Scientist: A phenylalanine on one of the target's strands offers a binder a flat, oily ring to lean against. The protein is a DUF4412 domain-containing protein from a Candidatus Diapherotrites archaeon.

The target sequence is MSGTPQEYRLQAKMTMGMNGETLLDQYFKGGKMRRLDGQSSGDGLNTNSRMFFLQNGGTVFCSTREGTETCFKVAPQNDEQSPAQFDAKAYAPKPEDYQLGNFTLAPLPPRMVAGESTICYKVTYAKEKVSEMSACYTPDGIAMYLEMTGPESSIHFEAQRLERRVNDADLVPPPAQSMEDLYKGISN

The starting minibinder, with two helices, is DEIIEKFFKRREAFKDIQKVIKKADELIDLIEKNPDLKEKEKKKEKLLIELKEEAKILYKIMYFLSL

Predicted complex (target, then binder):
């Protein structure tokens, strides 16, 4: 398969600097991200967030605190292109980025991540700061591993489980308060 | 020039997260500017502040995953 992945759910762990661990759950369908969950635990409190990217271009963002989830909805905006979905193809490095010298790529040995064969690269950004990234992708472009060390932060990202099917029920947001209606109700 | 513009367009995929952050900021500002609303919406304002910070974290994550 040489194209953009059409459907998958990816569960991963991510550490950024000293901030502890975030558990991520990414849902792609139709070649676009439809939902992103984040769960962090740092100081004895669990925080859970779920973000739904709706097909109409709207967004629902939910946060769970002490067992209670509250959701807010933002309507699509028509002043710009439809912003509805992340395009999975937009996240992969492209030949023109390399040709312009914005970064360099060097192959690394292949790696198995979460039971998937991956193709790995060392990515070096050439600008004012030297930053290095090791990144591993499935052949169809799913990011499974990222290790980045830079002057301001370090990042470790590692997939735990990849499923090549997304249940449509998981893409339905909970009831949400419209942020636009809240603005109208509050504005005087 | 062209690669910078193309890179910027790829980052527009995160506009939905930025919209949530922006709308949360606007609601927080409205609540804080009105003493009556600040008292009535105290829990909601706290949740909006927390939601904004979580959205910022998710935005950073998505940015790095898009590299």
């Amino acid at each position: 398969m040489s194209g953009t992945p059409q459907e998958y759910r990816l569960q991963a762990k991510m550490t950024m600097g000293m901030n502890g661990e975030t558990l991520l759950d990414q849902y792609f369908k139709g070649g676009k991200m439809r939902r992103l969950d984040g769960q962090s635990s740092g100081d004895g409190l669990n925080t859970n967030s779920r973000m739904f990217f709706l097909q109409n271009g709207g967004t629902v963002f939910c946060s769970t605190r002490e067992g209670t989830e509250t959701c807010f909805k933002v309507a699509p905006q028509n002043d710009e292109q439809s912003p509805a979905q992340f395009d999975a193809k937009a996240y992969a490095p492209k030949p023109e980025d390399y040709q312009l010298g914005n970064f360099t790529l060097a192959p690394l040995p292949p790696r198995m991540v979460a039971g998937e064969s991956t193709i790995c690269y060392k990515v070096t950004y050439a600008k004012e700061k030297v930053s290095e990234m090791s990144a591993c992708y499935t052949p169809d472009g799913i990011a499974m591993y990222l290790e980045m060390t830079g002057p301001e932060s370090s990042i470790h990202f590692e997939a735990q489980r990849l499923e090549r099917r997304v249940n449509d029920a998981d893409l339905v947001p909970p009831p949400a308060q419209s942020m636009e209606d809240l603005y109208k109700g509050i504005s005087n | 020039d062209e690669i910078i513009e193309k890179f910027f367009k790829r980052r527009e995929a995160f506009k939905d997260i930025q919209k949530v952050i922006k709308k949360a900021d606007e609601l927080i500002d409205l609540i804080e500017k009105n003493p009556d609303l600040k008292e009535k919406e105290k829990k909601k304002e706290k949740l909006l502040i927390e939601l904004k910070e979580e959205a910022k974290i998710l935005y950073k994550i998505m940015y790095f995953l898009s590299l």

Colleague: That ring is the target's F61. Every structure and outcome here comes from computation, with no laboratory measurement behind it.

Scientist: The starting binder has no reliable placement, so no contacts to lose. What about A13R and I17F in its first helix, with M62P in its second?

Colleague: The combination is predicted to be neutral, so the start remains the current lead. Binder R13 grazes target F28, F17 meets target M51 and F53, and P62 meets target L36. Proline may offset any gain by straining the helix.

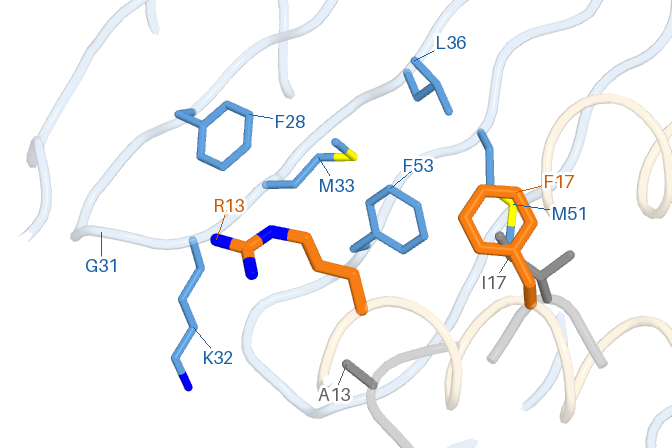
A13R and I17F near target F28, M51 and F53, with old side chains gray, new ones orange and target residues blue. Here and below, any dashes link polar atoms that lie close in one sampled model; some don't hold up in repeat predictions, and the text doesn't count them.

Scientist: And L58F alone, in the second helix of that unplaced binder?

Colleague: Predicted binding is stronger, and this becomes the current lead. The ring settles against target L36, D37, G38, S49, M51 and F61. Glycine has no side chain, so G38 probably leaves room for a broad ring that anchors the helix.

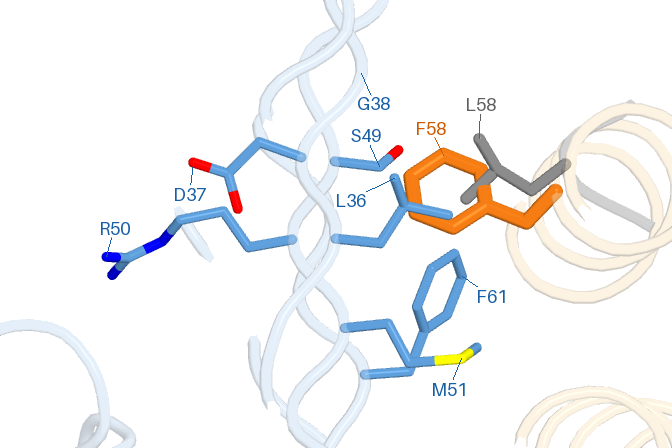
L58F among target L36, G38, S49, M51 and F61.

Scientist: Binder A24 grazes target M179, L27 touches target M179, L182 and Y183, and E50 forms a salt bridge with target R65. What do A24L, L27F and E50F do?

Colleague: Predicted affinity is about the same, so none is kept. Binder L24 adds target F72, F27 trades target L182 for E180, and F50 lies against target T64 and R65 without the charge pairing. The binder shifts, and gains may cancel losses.

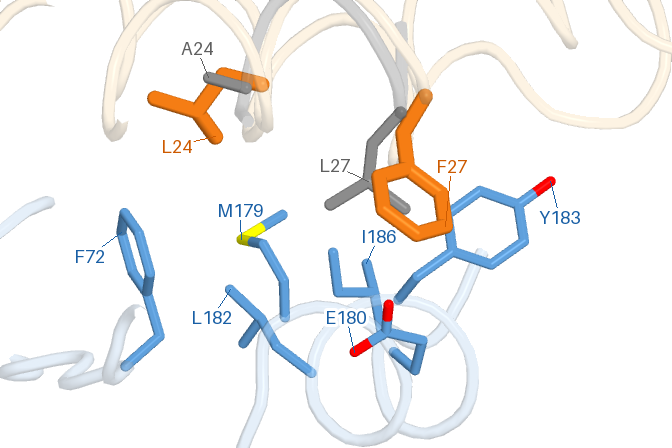
L27F and A24L near target F72, M179 and Y183.

Scientist: What about R10L, K19N and F58L? Binder R10 has no stable partner, K19 hydrogen-bonds to target G57's backbone, and F58 occupies the patch around target G38.

Colleague: They are predicted to weaken binding and are discarded. The binder no longer has a dependable placement. Losing the ring is the likeliest cause, since introducing it alone established one.

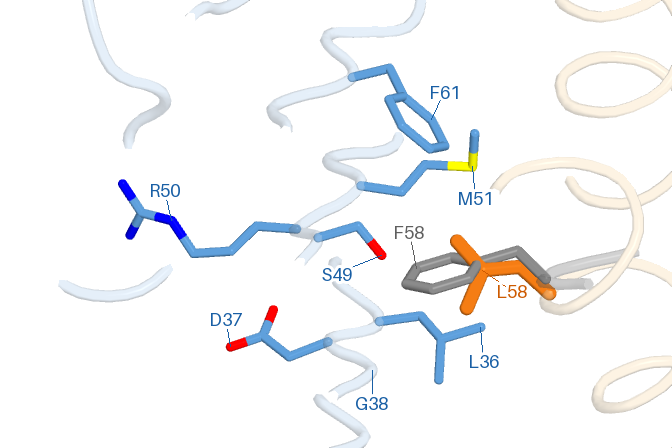
F58L beside target L36, G38, M51 and F61.

Scientist: Binder E2 has no lasting contact, A13 touches target F53, and L37 touches target I186. How do E2P, A13T and L37K fare?

Colleague: This set is predicted to be beneficial and joins the current lead. Binder P2 stays free and T13 keeps target F53. From the second helix, K37 still touches target I186 and hydrogen-bonds to the backbones of I186 and N188. Lysine may suit the exposed carbonyls at that helix end, though the binder also shifts, blurring the credit.

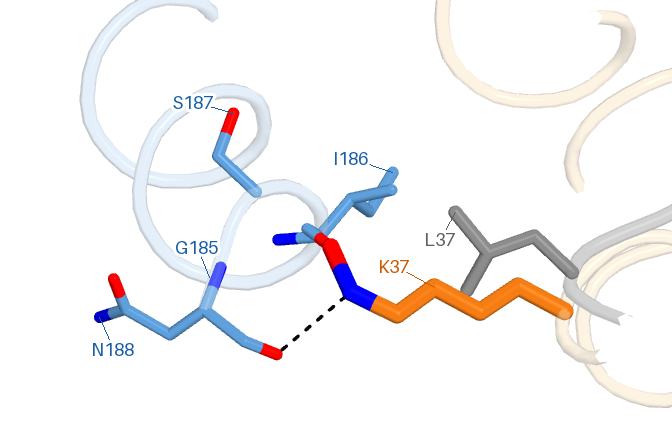
L37K near target I186, S187 and N188.

Scientist: Next come F7R, K9M and L51M. Binder F7 rests on target Y137, K9 is unengaged, and L51 touches target F61 and F72.

Colleague: Predicted affinity is higher, and all three carry forward. Binder R7 and M9 hold no steady contacts, while M51 keeps both rings and adds target C62 and S63. Flexible methionine may follow the strand surface better, but its effect isn't isolated.

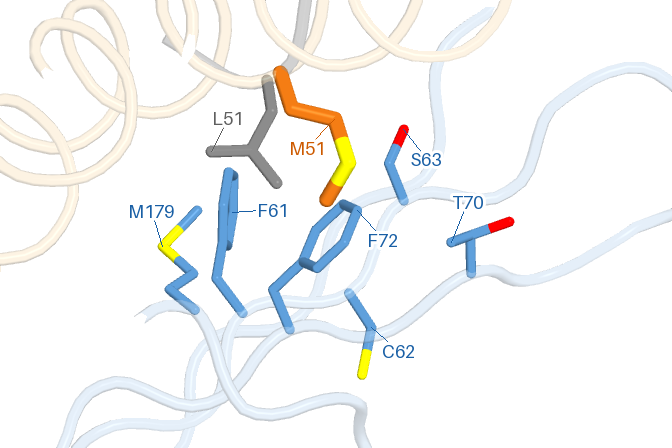
L51M against target F61, C62, S63 and F72.

Scientist: In the binder's first helix, K6 is free, K23 touches target V74, M179 and E180, and A24 skims target M179. What of K6N, K23A and A24Y?

Colleague: They are predicted to strengthen binding, giving a new current lead. Binder N6 meets target Y137, A23 retains only target V74, and Y24 spans target F61, F72 and M179. The tyrosine plausibly fills space that alanine leaves empty, though any of the mutations could contribute.

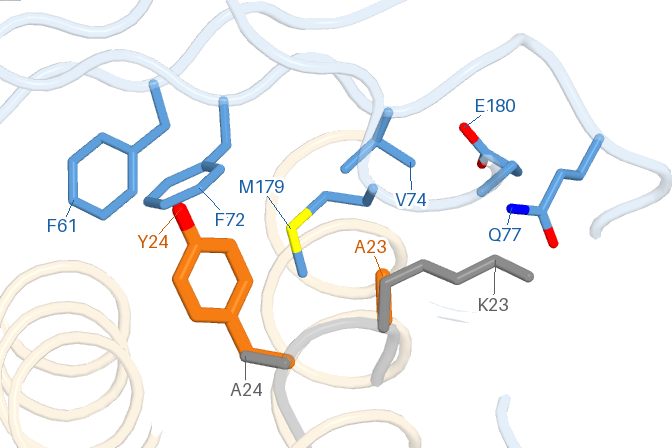
K23A and A24Y near target F61, F72, V74 and M179.

Scientist: Suppose that tyrosine changes through Y24I, alongside K19T and K56E. Binder K19 now bonds to target Q77's backbone, and K56 touches target F86.

Colleague: The design is predicted to be deleterious and is dropped. Binder I24 keeps the target's rings but loses M179, T19 hydrogen-bonds to target Q77, and E56 loses its partner. Either loss could matter, as could isoleucine and threonine being less comfortable in a helix.

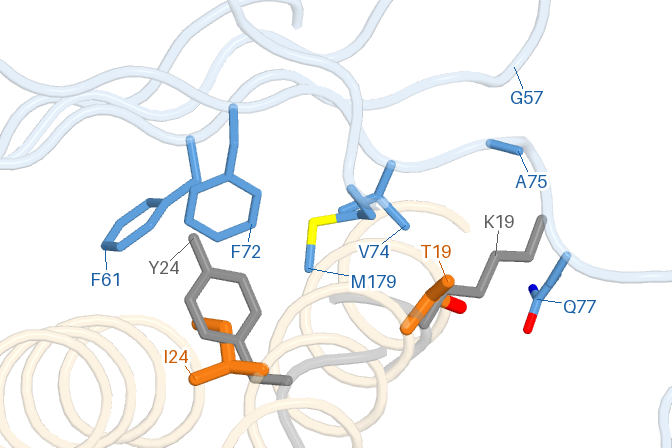
Y24I and K19T near target F61, F72, Q77 and M179.

Scientist: What about N6H, T13I and L67V? Binder N6 touches target Y137, T13 touches target F53, and terminal L67 touches target Y125 and M133.

Colleague: Predicted affinity is lower, so the current lead stands. Binder H6 moves to target P5, Y8, F28 and G141, hydrogen-bonding to Y8. Binder I13 adds target M33, while V67 loses target Y125. The binder's first residues also lose partners, including target L105, so the new contacts may displace better ones.

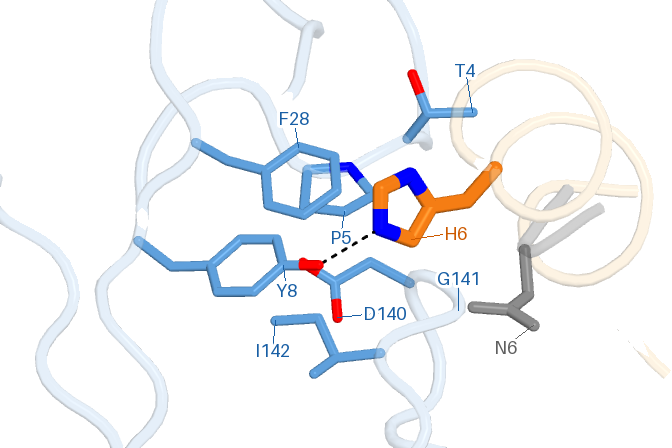
N6H near target P5, Y8, F28 and G141.

Scientist: Binder E5 brushes target G3, T4 and D140, E41 brushes target I186, and K44 touches target L182. What happens with E5I, E41Y and K44L?

Colleague: Predicted binding is stronger, and the current lead takes all three. Binder I5 nestles against target T4, D140 and G141, Y41 against target I186, and L44 against target F72. Removing a negative charge beside D140 and offering oily surfaces to oily partners could both help.

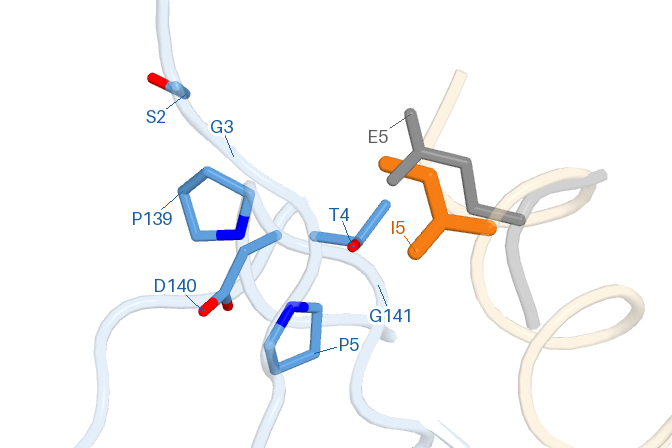
E5I beside target T4, D140 and G141.

Scientist: And E12A, Y24S and E50V? Binder E12 and E50 form salt bridges with target K32 and R65, and Y24 covers target F61, F72 and M179.

Colleague: Together they are predicted to be neutral and aren't retained. Both bridges vanish, although V50 still touches target R65, and S24 only grazes target M179. The contacts don't explain this tolerance, but it suggests that neither the tyrosine nor the bridges are essential.

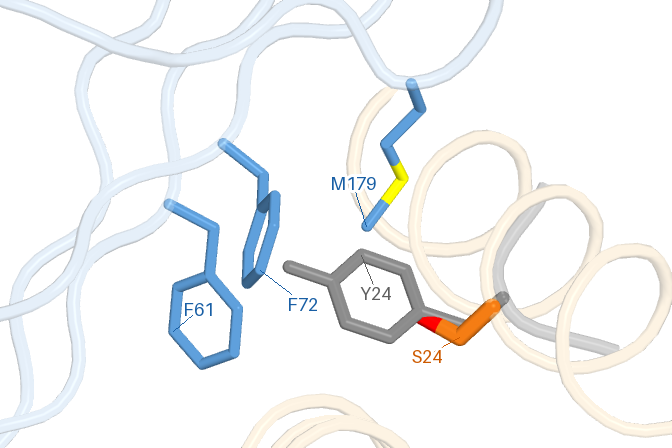
Y24S near target F61, F72 and M179.

Scientist: Binder R7 now lies against target Y91. What does R7Y do alone?

Colleague: It leaves predicted affinity essentially unchanged, so arginine stays. The tyrosine reaches target P93, K94 and P95 instead, apparently exchanging one comparable contact surface for another.

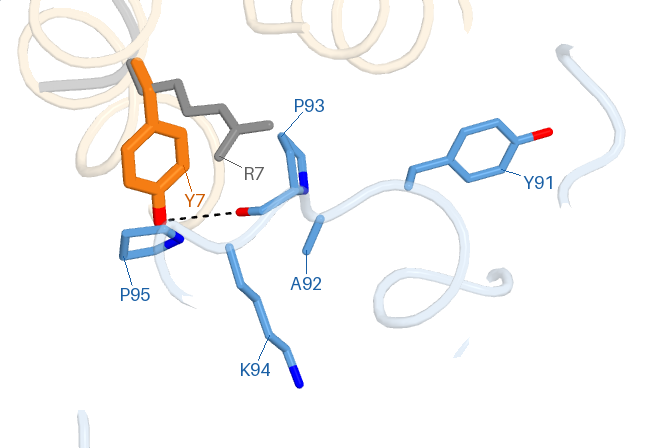
R7Y near target Y91, P93, K94 and P95.

Scientist: How about D1S, K19N and A55L? Binder D1 skims target Y121, K19 touches target Q77 and bonds to G57's backbone, and A55 touches target F61.

Colleague: Predicted binding is about level, and the current lead holds. Binder S1 is free, N19 keeps target Q77 without the hydrogen bond, and L55 adds target M51. Binder V20 loses target F61, so the larger leucine may just redistribute the packing.

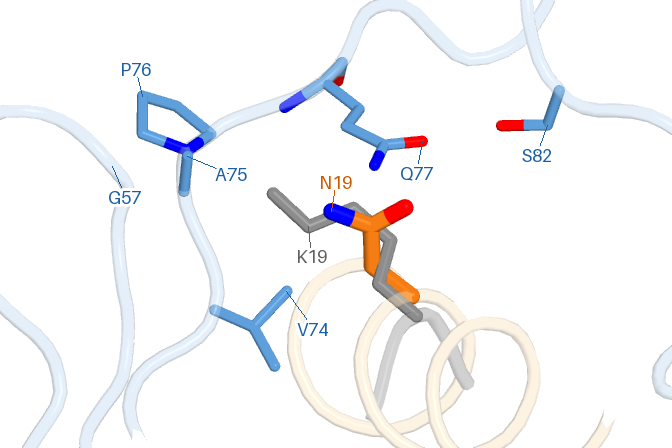
K19N near target G57 and Q77.

Scientist: What if R7Y comes with M51F and L65I? Binder R7 touches target Y91, M51 touches target F61, C62, S63 and F72, and L65 touches target F157.

Colleague: That combination is predicted to be deleterious and is set aside. Binder Y7 again meets target P93 through P95, F51 adds target T70, and I65 adds target L146. Since R7Y alone is neutral, suspicion falls on the rigid ring or the branched isoleucine, despite their extra contacts.

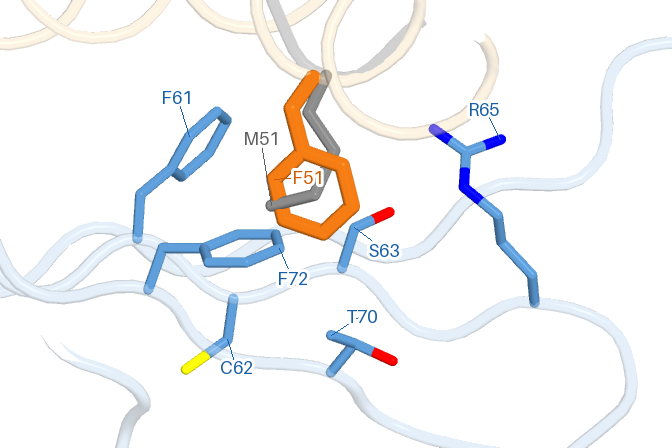
M51F among target F61, S63, T70 and F72.

Scientist: Binder K15, in the first helix, hydrogen-bonds to target Q81. What about K15R?

Colleague: It is predicted to be neutral and isn't adopted. The arginine finds no steady partner, so that bond probably contributes little.

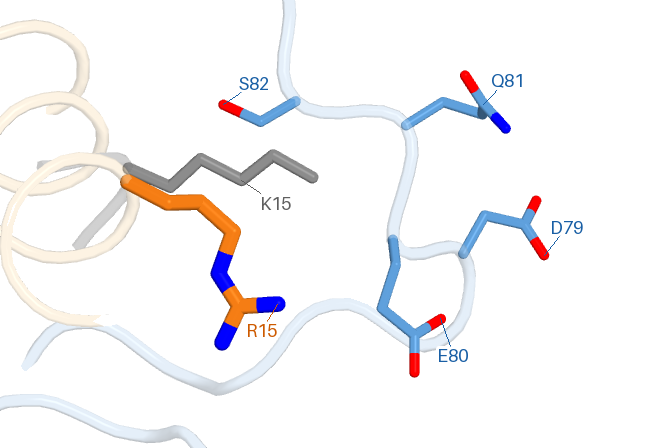
K15R near target E80 and Q81.

Scientist: Which design comes out best overall?

Colleague: The one completed by E5I, E41Y and K44L, with a confidently modelled interface and far stronger predicted binding than the start.

Its sequence is DPIIINRFMRRETFKDIQKVIKAYDELIDLIEKNPDKKEKYKKLEKLLIEMKEEAKIFYKIMYFLSL

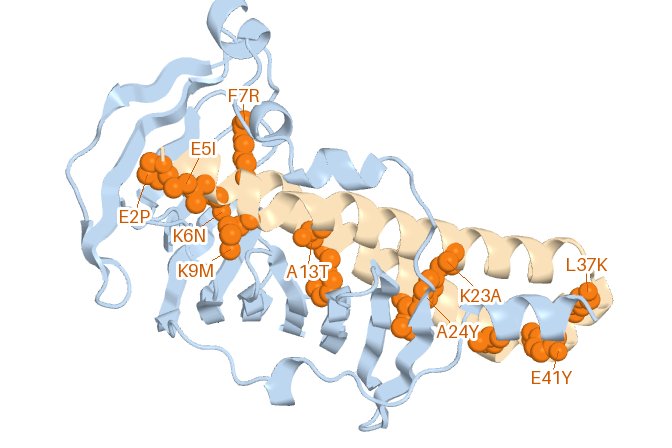
The whole final complex, with the target pale blue, the binder pale orange and side chains that differ from the start as orange spheres.

Scientist: So what does this target want from a binder?

Colleague: The predictions favor a broad, mostly hydrophobic face. The clearest preference is phenylalanine at binder position 58, against target L36, G38, M51 and F61. Support from grouped mutations favors methionine at binder 51 and leucine at 44 by target F72, isoleucine at 5 by target D140, and tyrosine at 41 and lysine at 37 by target I186. Tyrosine at binder 24 fits, but appears replaceable.

Binder positions 7 and 15 tolerate the single swaps tried, and the salt bridges look optional. The predictions argue against returning to leucine at binder 58 and, less firmly, against phenylalanine at 51, isoleucine at 24 or 65, or shortening L67. Extra contacts alone don't ensure higher predicted affinity.